Engineer: Which surface of the target does the binder cover? The target is a bacterial PIN domain-containing protein, and the binder is a nanobody.

Target sequence: MILVDTSIWSLAFRKKQKTNTDMHIITELSELILNGRVVVIGAIRQEILSGLRDELQFQKLKNKLSIFKDIEVITQDYECAAQFYNQCRRHGIQGSHIDFLICAIAVRHRLEVFTLDQDFKHYQSYIGDCLSIYEPKS

Starting nanobody: QVQLVESGGGLVQPGGSLRLSCVASGFTLDVSYVNWFRQAPGKEREFVAGVLTLLNVPYYADSVKGRFTVSRDDAKNTVYLQMNSLKPEDTGVYYCKRFDLRLKEELWGQGTQVTVSS

Computed backbone of the complex, before any changes:
Amino acid sequence: MILVDTSIWSLAFRKKQKTNTDMHIITELSELILNGRVVVIGAIRQEILSGLRDELQFQKLKNKLSIFKDIEVITQDYECAAQFYNQCRRHGIQGSHIDFLICAIAVRHRLEVFTLDQDFKHYQSYIGDCLSIYEPKS
Amino acid sequence: QVQLVESGGGLVQPGGSLRLSCVASGFTLDVSYVNWFRQAPGKEREFVAGVLTLLNVPYYADSVKGRFTVSRDDAKNTVYLQMNSLKPEDTGVYYCKRFDLRLKEELWGQGTQVTVSS
């Protein structure tokens, strides 16, 4: 199972002018969806939908995302995310609270994170190999 | 009443073009994949092309890449198969199939005949 972050969803649904590289990433996401390998969390869903001001576009995207099941977030995940935040910050690595929640969920569930955000490689440097980053096929 | 209806088939000379339509009634195609299949006489139904409507990502069988294009019109709730550079080997009954990703349900159209002949 692959945890797909907001950067991938924004590329797929919100970017108007897509490059050939963008289309490769979207094709990879399509294959993951067709194979039933994609999961999200509520925070990612919220972040994707929060960017839409038009109610019709909000409802259309909400309907599209309804096929994905949210992984349940528990107290342990929030505490683990706080530990990762503190650990990375001690080494000068800044990240959002949502980024570290994604890391915590991915570690607990042994998920790969599919993201365009290169900061996740920096988080991995201090969180360790238990954080796995999905690499698109060439 | 939920259905898919194919249209646009016919007789065409080799090298010609046709555009097939698959119109959905009673549901929207927004969280589905819609596949085109074809069946020649005496052969099994084979995959031709399709689209993941969620992401508007088309995909093609090797035998049709570069010749066929899948597109859609959301306002008309329709998926198109543009077939160019047609060959006699493309002859058959063309079916569209929808798989709804939320309901996990299939729906088949009734088919449209394509004949490529001199």

Analyst: A mostly helical patch. One stretch of the target supplies I26, L29, S30, E31, I33 and L34, another supplies N63, K64, I67 and the loop residue F68, and F13 joins them. Numbering runs sequentially along each chain, without an antibody scheme. Every structure and outcome here is computed, and none has experimental backing.

In the starting nanobody, CDR2 covers the target's I26, S30 and I33 and reaches F13, using L52, L54, L55 and V57 between them. In CDR1, Y33 rests on the target's L34, and V31 on K64 and I67. The binder's D30 and its CDR3 residue R102 hydrogen-bond to N63, while L101 and R102 touch I67.

Engineer: Each trial mutates the binder and faces the incumbent, the best design so far. How is binding affected by Y33→R/L52→D?

Analyst: Positively, and by a large predicted margin. Y33 only leans on the target's L34, whereas R33 keeps that contact, hydrogen-bonds to S30 and forms a salt bridge with E31. D52 gives up the leucine's contact with the target's I33 but hydrogen-bonds to S30. Nearby, the binder's F99 and L101 come onto L34, with L101 leaving I67, and V57 shifts from S30 to T27.

Plausibly, a serine and a glutamate are better served by polar partners, though the two mutations share the credit. This becomes the incumbent.

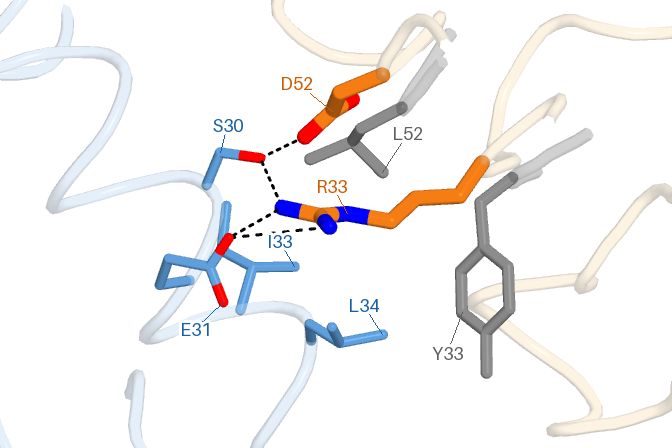
Y33→R/L52→D beside the target's S30, E31, I33 and L34, with old side chains gray, new ones orange and target residues blue. These views use one predicted model apiece and draw its polar contacts as dashes; some don't hold up in repeat predictions, and the text doesn't count them.

Engineer: Does V31→N/R102→K leave the binder's affinity intact?

Analyst: Predicted affinity actually increases. N31 keeps the valine's contact with the target's I67 and adds a hydrogen bond to the backbone of N63, which a valine side chain cannot make. K102 also stays against I67, but loses the arginine's hydrogen bonds to that backbone and to S66. The binder's L54 now reaches I67 too.

The job of bonding to N63 seems to pass from CDR3 to CDR1, although neither mutation is isolated. Both are carried forward in the new incumbent.

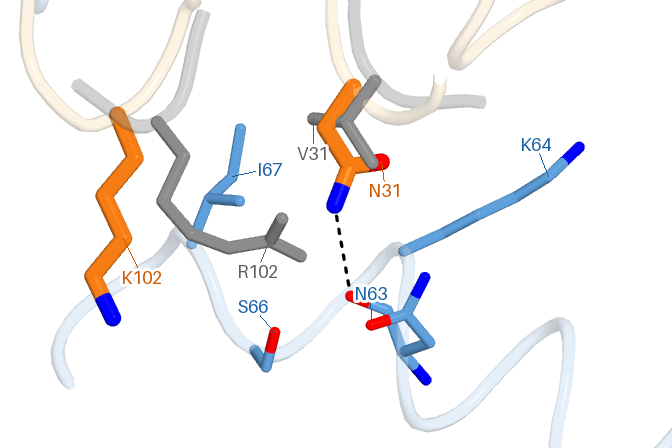
V31→N/R102→K with the target's N63, K64, S66 and I67.

Engineer: Assuming P58→L/F99→Y were built, would it beat the incumbent?

Analyst: Probably not; they are predicted to be about even. Position 58 in CDR2 has no lasting contact with the target as either residue. In CDR3, Y99 lies against the target's L34 just as F99 does, as you might expect from a shared ring. The binder's V57 and Y59 pick up contacts around T27 and S30, including a hydrogen bond, without evident benefit. The incumbent stays.

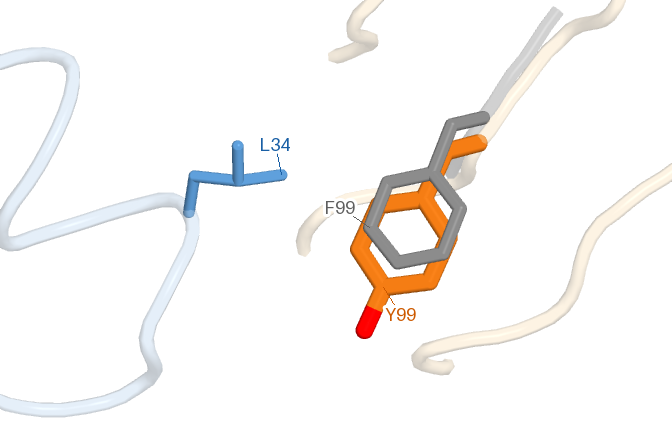
F99→Y next to the target's L34.

Engineer: What's the verdict on L54→G/V57→P?

Analyst: Unfavourable, with far weaker predicted binding. In the incumbent, L54 nestles among the target's F13, K64, I67 and F68, and its backbone hydrogen-bonds to K64. V57 covers I26 and T27. The variant cannot be placed reliably on the target, so explanations are inference: glycine removes a hydrophobic side chain, and proline constrains the loop's backbone. Either could unseat CDR2.

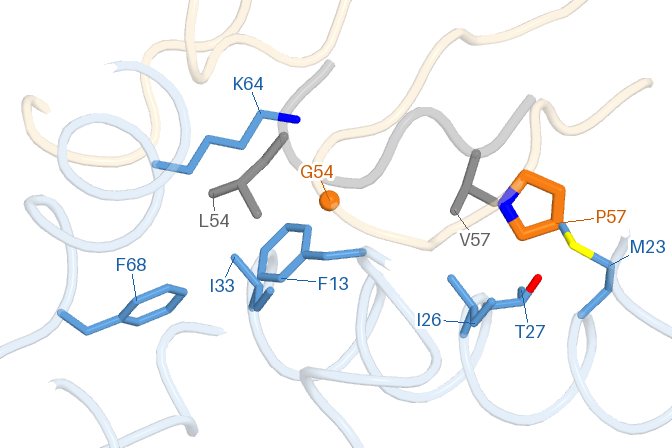
L54→G/V57→P laid onto the incumbent's pose, with the target's F13, M23, I26, T27, I33, K64 and F68.

Engineer: How is binding affected by D52→G/K104→Q?

Analyst: Very negatively in the prediction, which yields no dependable binding arrangement. Glycine cannot supply the side-chain hydrogen bond from D52 to the target's S30, and it may loosen CDR2. K104, in CDR3, only grazes the target's I33, L34 and G36. That makes position 52 the likelier cause, but this pair alone cannot settle it.

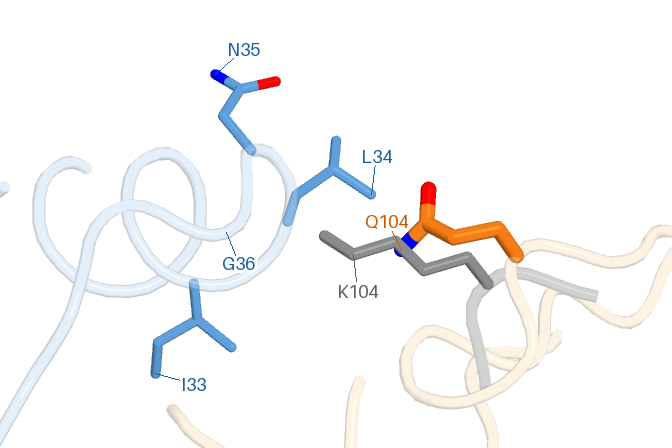
K104→Q laid onto the incumbent's pose, near the target's I33, L34, N35 and G36.

Engineer: Does D52→G/N56→S leave affinity intact?

Analyst: No, predicted affinity drops sharply, and the binder's placement is again uncertain. N56, in CDR2, merely brushes the target's K64. With glycine at 52 faring badly alongside different peripheral mutations, the simplest inference is that the aspartate matters, through its bond to S30 or through the shape of the loop.

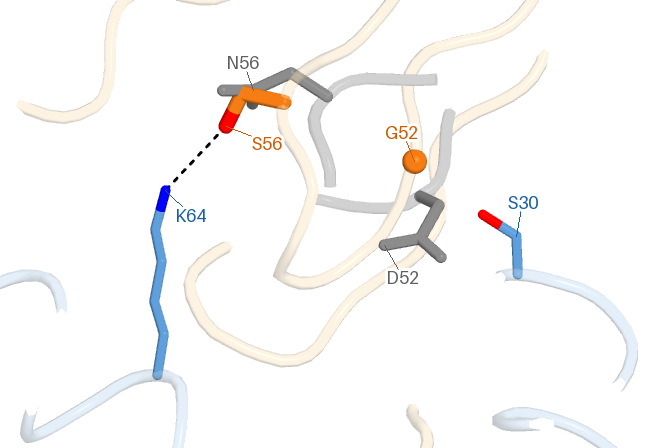
D52→G/N56→S with the target's S30 and K64.

Engineer: If F99→Y/L103→T were built, would it bind better than the incumbent?

Analyst: Probably not; the prediction has them roughly level. Y99 again preserves the contact with the target's L34, and CDR3 position 103 has no persistent contact before or after. The binder's L54 slips off F68 at no apparent cost. Position 99 seems to accept either aromatic ring, and the incumbent keeps its F99.

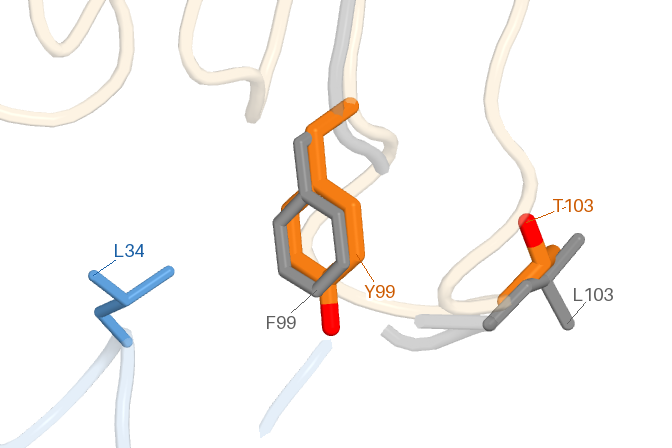
F99→Y/L103→T with the target's L34.

Engineer: And the verdict on D30→Y/T53→N?

Analyst: Unfavourable: predicted binding is much weaker, with no trustworthy fit to the target. In the incumbent, D30 only skims the target's N63, and T53 only skims K64, so the contacts do not explain the loss. A bulky ring in CDR1 or an altered CDR2 turn might disturb the neighbouring residues that do the binding.

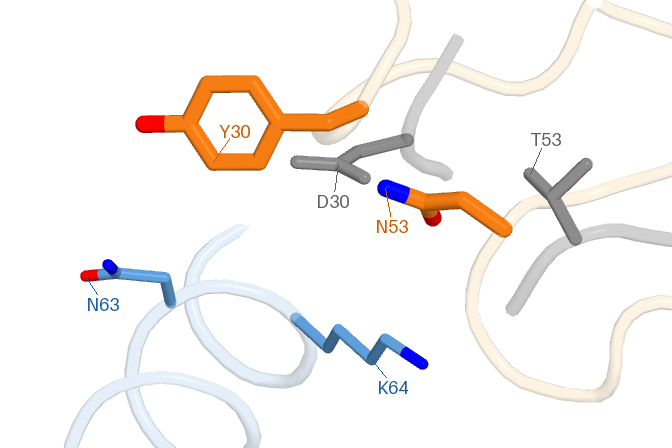
D30→Y/T53→N near the target's N63 and K64.

Engineer: What does N31→D/R33→Y do to binding?

Analyst: It weakens it greatly, according to the prediction. D31 loses the hold that N31 has on the target's N63 and I67. That fits the chemistry, since an asparagine amide can donate a hydrogen bond to a backbone carbonyl and a charged aspartate cannot. The binder's L54 also loses its backbone bond to K64.

Y33, the starting residue, still touches L34 and hydrogen-bonds to the backbone of S30 and L34. But the arginine's salt bridge with E31 and its bond to the S30 side chain are gone. Both mutations could contribute.

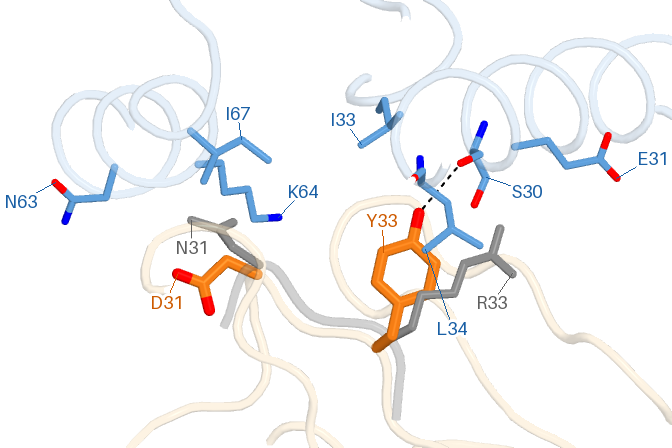
N31→D/R33→Y with the target's S30, E31, I33, L34, N63, K64 and I67.

Engineer: Does affinity survive D52→T/L55→V?

Analyst: No, it is predicted to fall steeply, and no convincing pose emerges. In the incumbent, L55 sits among the target's F13, I26, L29, S30 and I33, a largely hydrophobic pocket. Valine is hydrophobic too, but shorter and branched next to the backbone, so it may not reach as far. Threonine at 52 can hydrogen-bond, but lacks the carboxylate that meets S30. Their effects cannot be separated here.

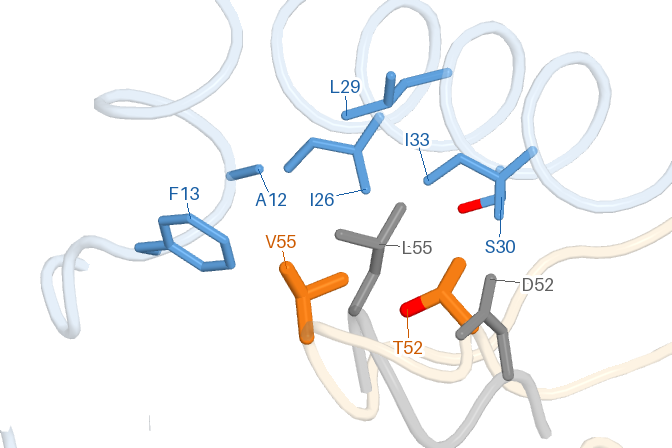
D52→T/L55→V with the target's A12, F13, I26, L29, S30 and I33.

Engineer: Would T53→V/L54→Y, if built, outdo the incumbent?

Analyst: Probably not; it is expected to fall far short. V53 makes no stable contact, where T53 has only a faint one. Y54 keeps the target's K64 and I67, adds I33 and gains a hydrogen bond to the K64 backbone, but loses the leucine's contacts with F13 and F68. Meanwhile the binder's L55 comes away from F13 and I33, and N31 loses its bond to N63.

I infer that the larger ring fits poorly and displaces its neighbours, although the change at 53 may play a part.

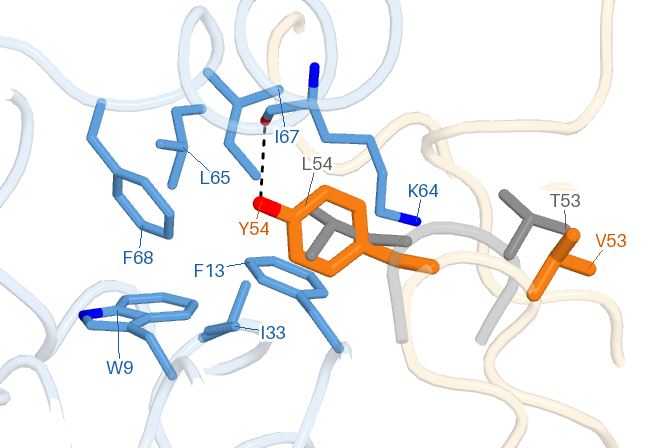
T53→V/L54→Y with the target's W9, F13, I33, K64, L65, I67 and F68.

Engineer: What's the verdict on N31→H/R33→H?

Analyst: Strongly unfavourable for predicted binding. H31 still touches the target's I67 and H33 still touches L34, but the hydrogen bonds to N63 and S30 and the salt bridge with E31 all disappear. Histidine is shorter than arginine and mostly uncharged at neutral pH, and its ring presents donors differently from an amide. Covering the surface is apparently not enough for this pair of positions.

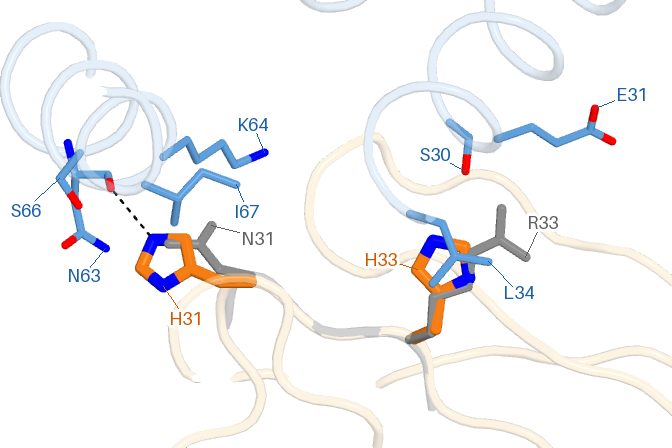
N31→H/R33→H with the target's S30, E31, L34, N63, K64, S66 and I67.

Engineer: How is binding affected by L55→T/L101→M?

Analyst: Negatively, with a large predicted loss and no well-defined complex. Threonine offers a short, polar side chain to the pocket that L55 fills around the target's F13, I26 and L29. Like valine, it may leave that space underfilled. Methionine is a milder change for L101, which lies against the target's I33 and L34 in the incumbent, so I suspect position 55 more.

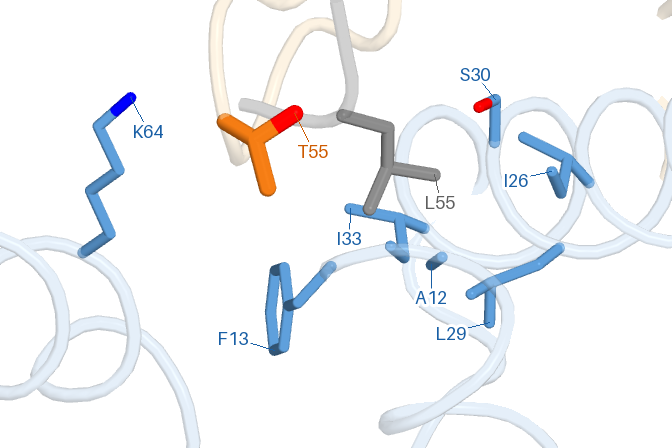
L55→T with the target's A12, F13, I26, L29, S30, I33 and K64.

Engineer: Does D52→E/F99→M leave affinity intact?

Analyst: No, computed affinity drops a long way. E52 keeps the charge and touches the target's S30 and L34, but loses the hydrogen bond to S30. M99 fails to keep the ring's contact with L34. Elsewhere, the binder's L54 gains W9 and L65, N31 lets go of N63 and I67, and R33 loses a bond to S30.

This suggests that the whole binder shifts. Glutamate may be too long for position 52, though losing the ring at 99 could also be responsible.

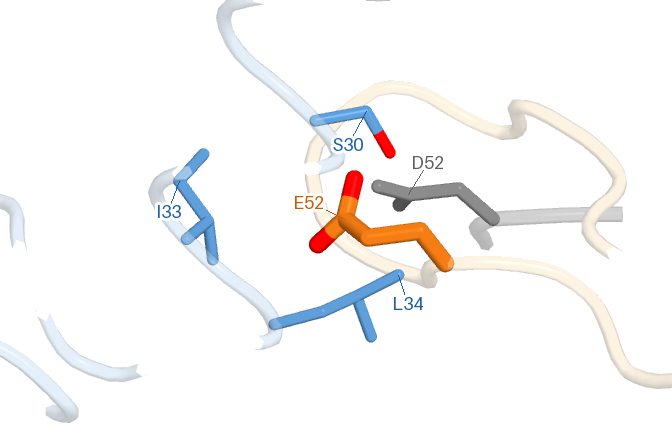
D52→E with the target's S30, I33 and L34.

Engineer: Assuming L54→F/L55→H were built, would it beat the incumbent?

Analyst: Probably not; its predicted binding is far poorer, and its position on the target is unresolved. Both leucines meet the target's F13, with L54 extending toward I67 and F68, and L55 toward I26 and L29. Rigid rings may not fit those spaces, and histidine adds polarity. Since smaller replacements also appear in much weaker variants, shape probably matters as well as hydrophobicity.

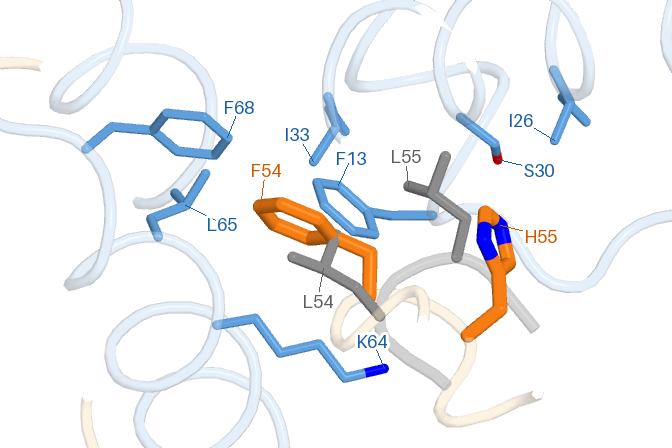
L54→F/L55→H with the target's F13, I26, S30, I33, K64, L65 and F68.

Engineer: Which design is best overall?

Analyst: The one from the second trial, carrying V31→N/Y33→R/L52→D/R102→K. Its predicted binding is far better than the starting design's, and its interface is modelled with confidence.

Final nanobody: QVQLVESGGGLVQPGGSLRLSCVASGFTLDNSRVNWFRQAPGKEREFVAGVDTLLNVPYYADSVKGRFTVSRDDAKNTVYLQMNSLKPEDTGVYYCKRFDLKLKEELWGQGTQVTVSS

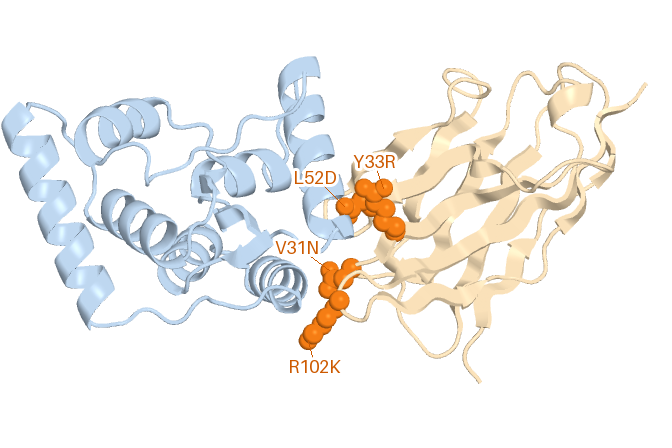
The whole final complex, with the target pale blue, the binder pale orange and the side chains that differ from the start as orange spheres.

Engineer: So what does this target want from a binder?

Analyst: The predictions favor a hydrophobic centre with precisely placed polar partners beside it. On the binder, that means leucines at 54 and 55 around the target's F13, with V57 over I26 and T27. It means a long, positive arginine at 33 for S30 and E31, a short aspartate at 52 for S30, and an asparagine at 31 for the N63 backbone. In CDR3, phenylalanine or tyrosine at 99 covers L34, L101 covers I33 and L34, and K102 rests on I67.

The predictions argue against shrinking the CDR2 leucines or swapping them for rings, removing or lengthening the side chain at 52, and giving up the polar bonds at 31 and 33. Positions 58 and 103 look tolerant, but light contact is no guarantee, as the pair at 30 and 53 shows. Because the mutations come in pairs, each single-position preference remains an inference.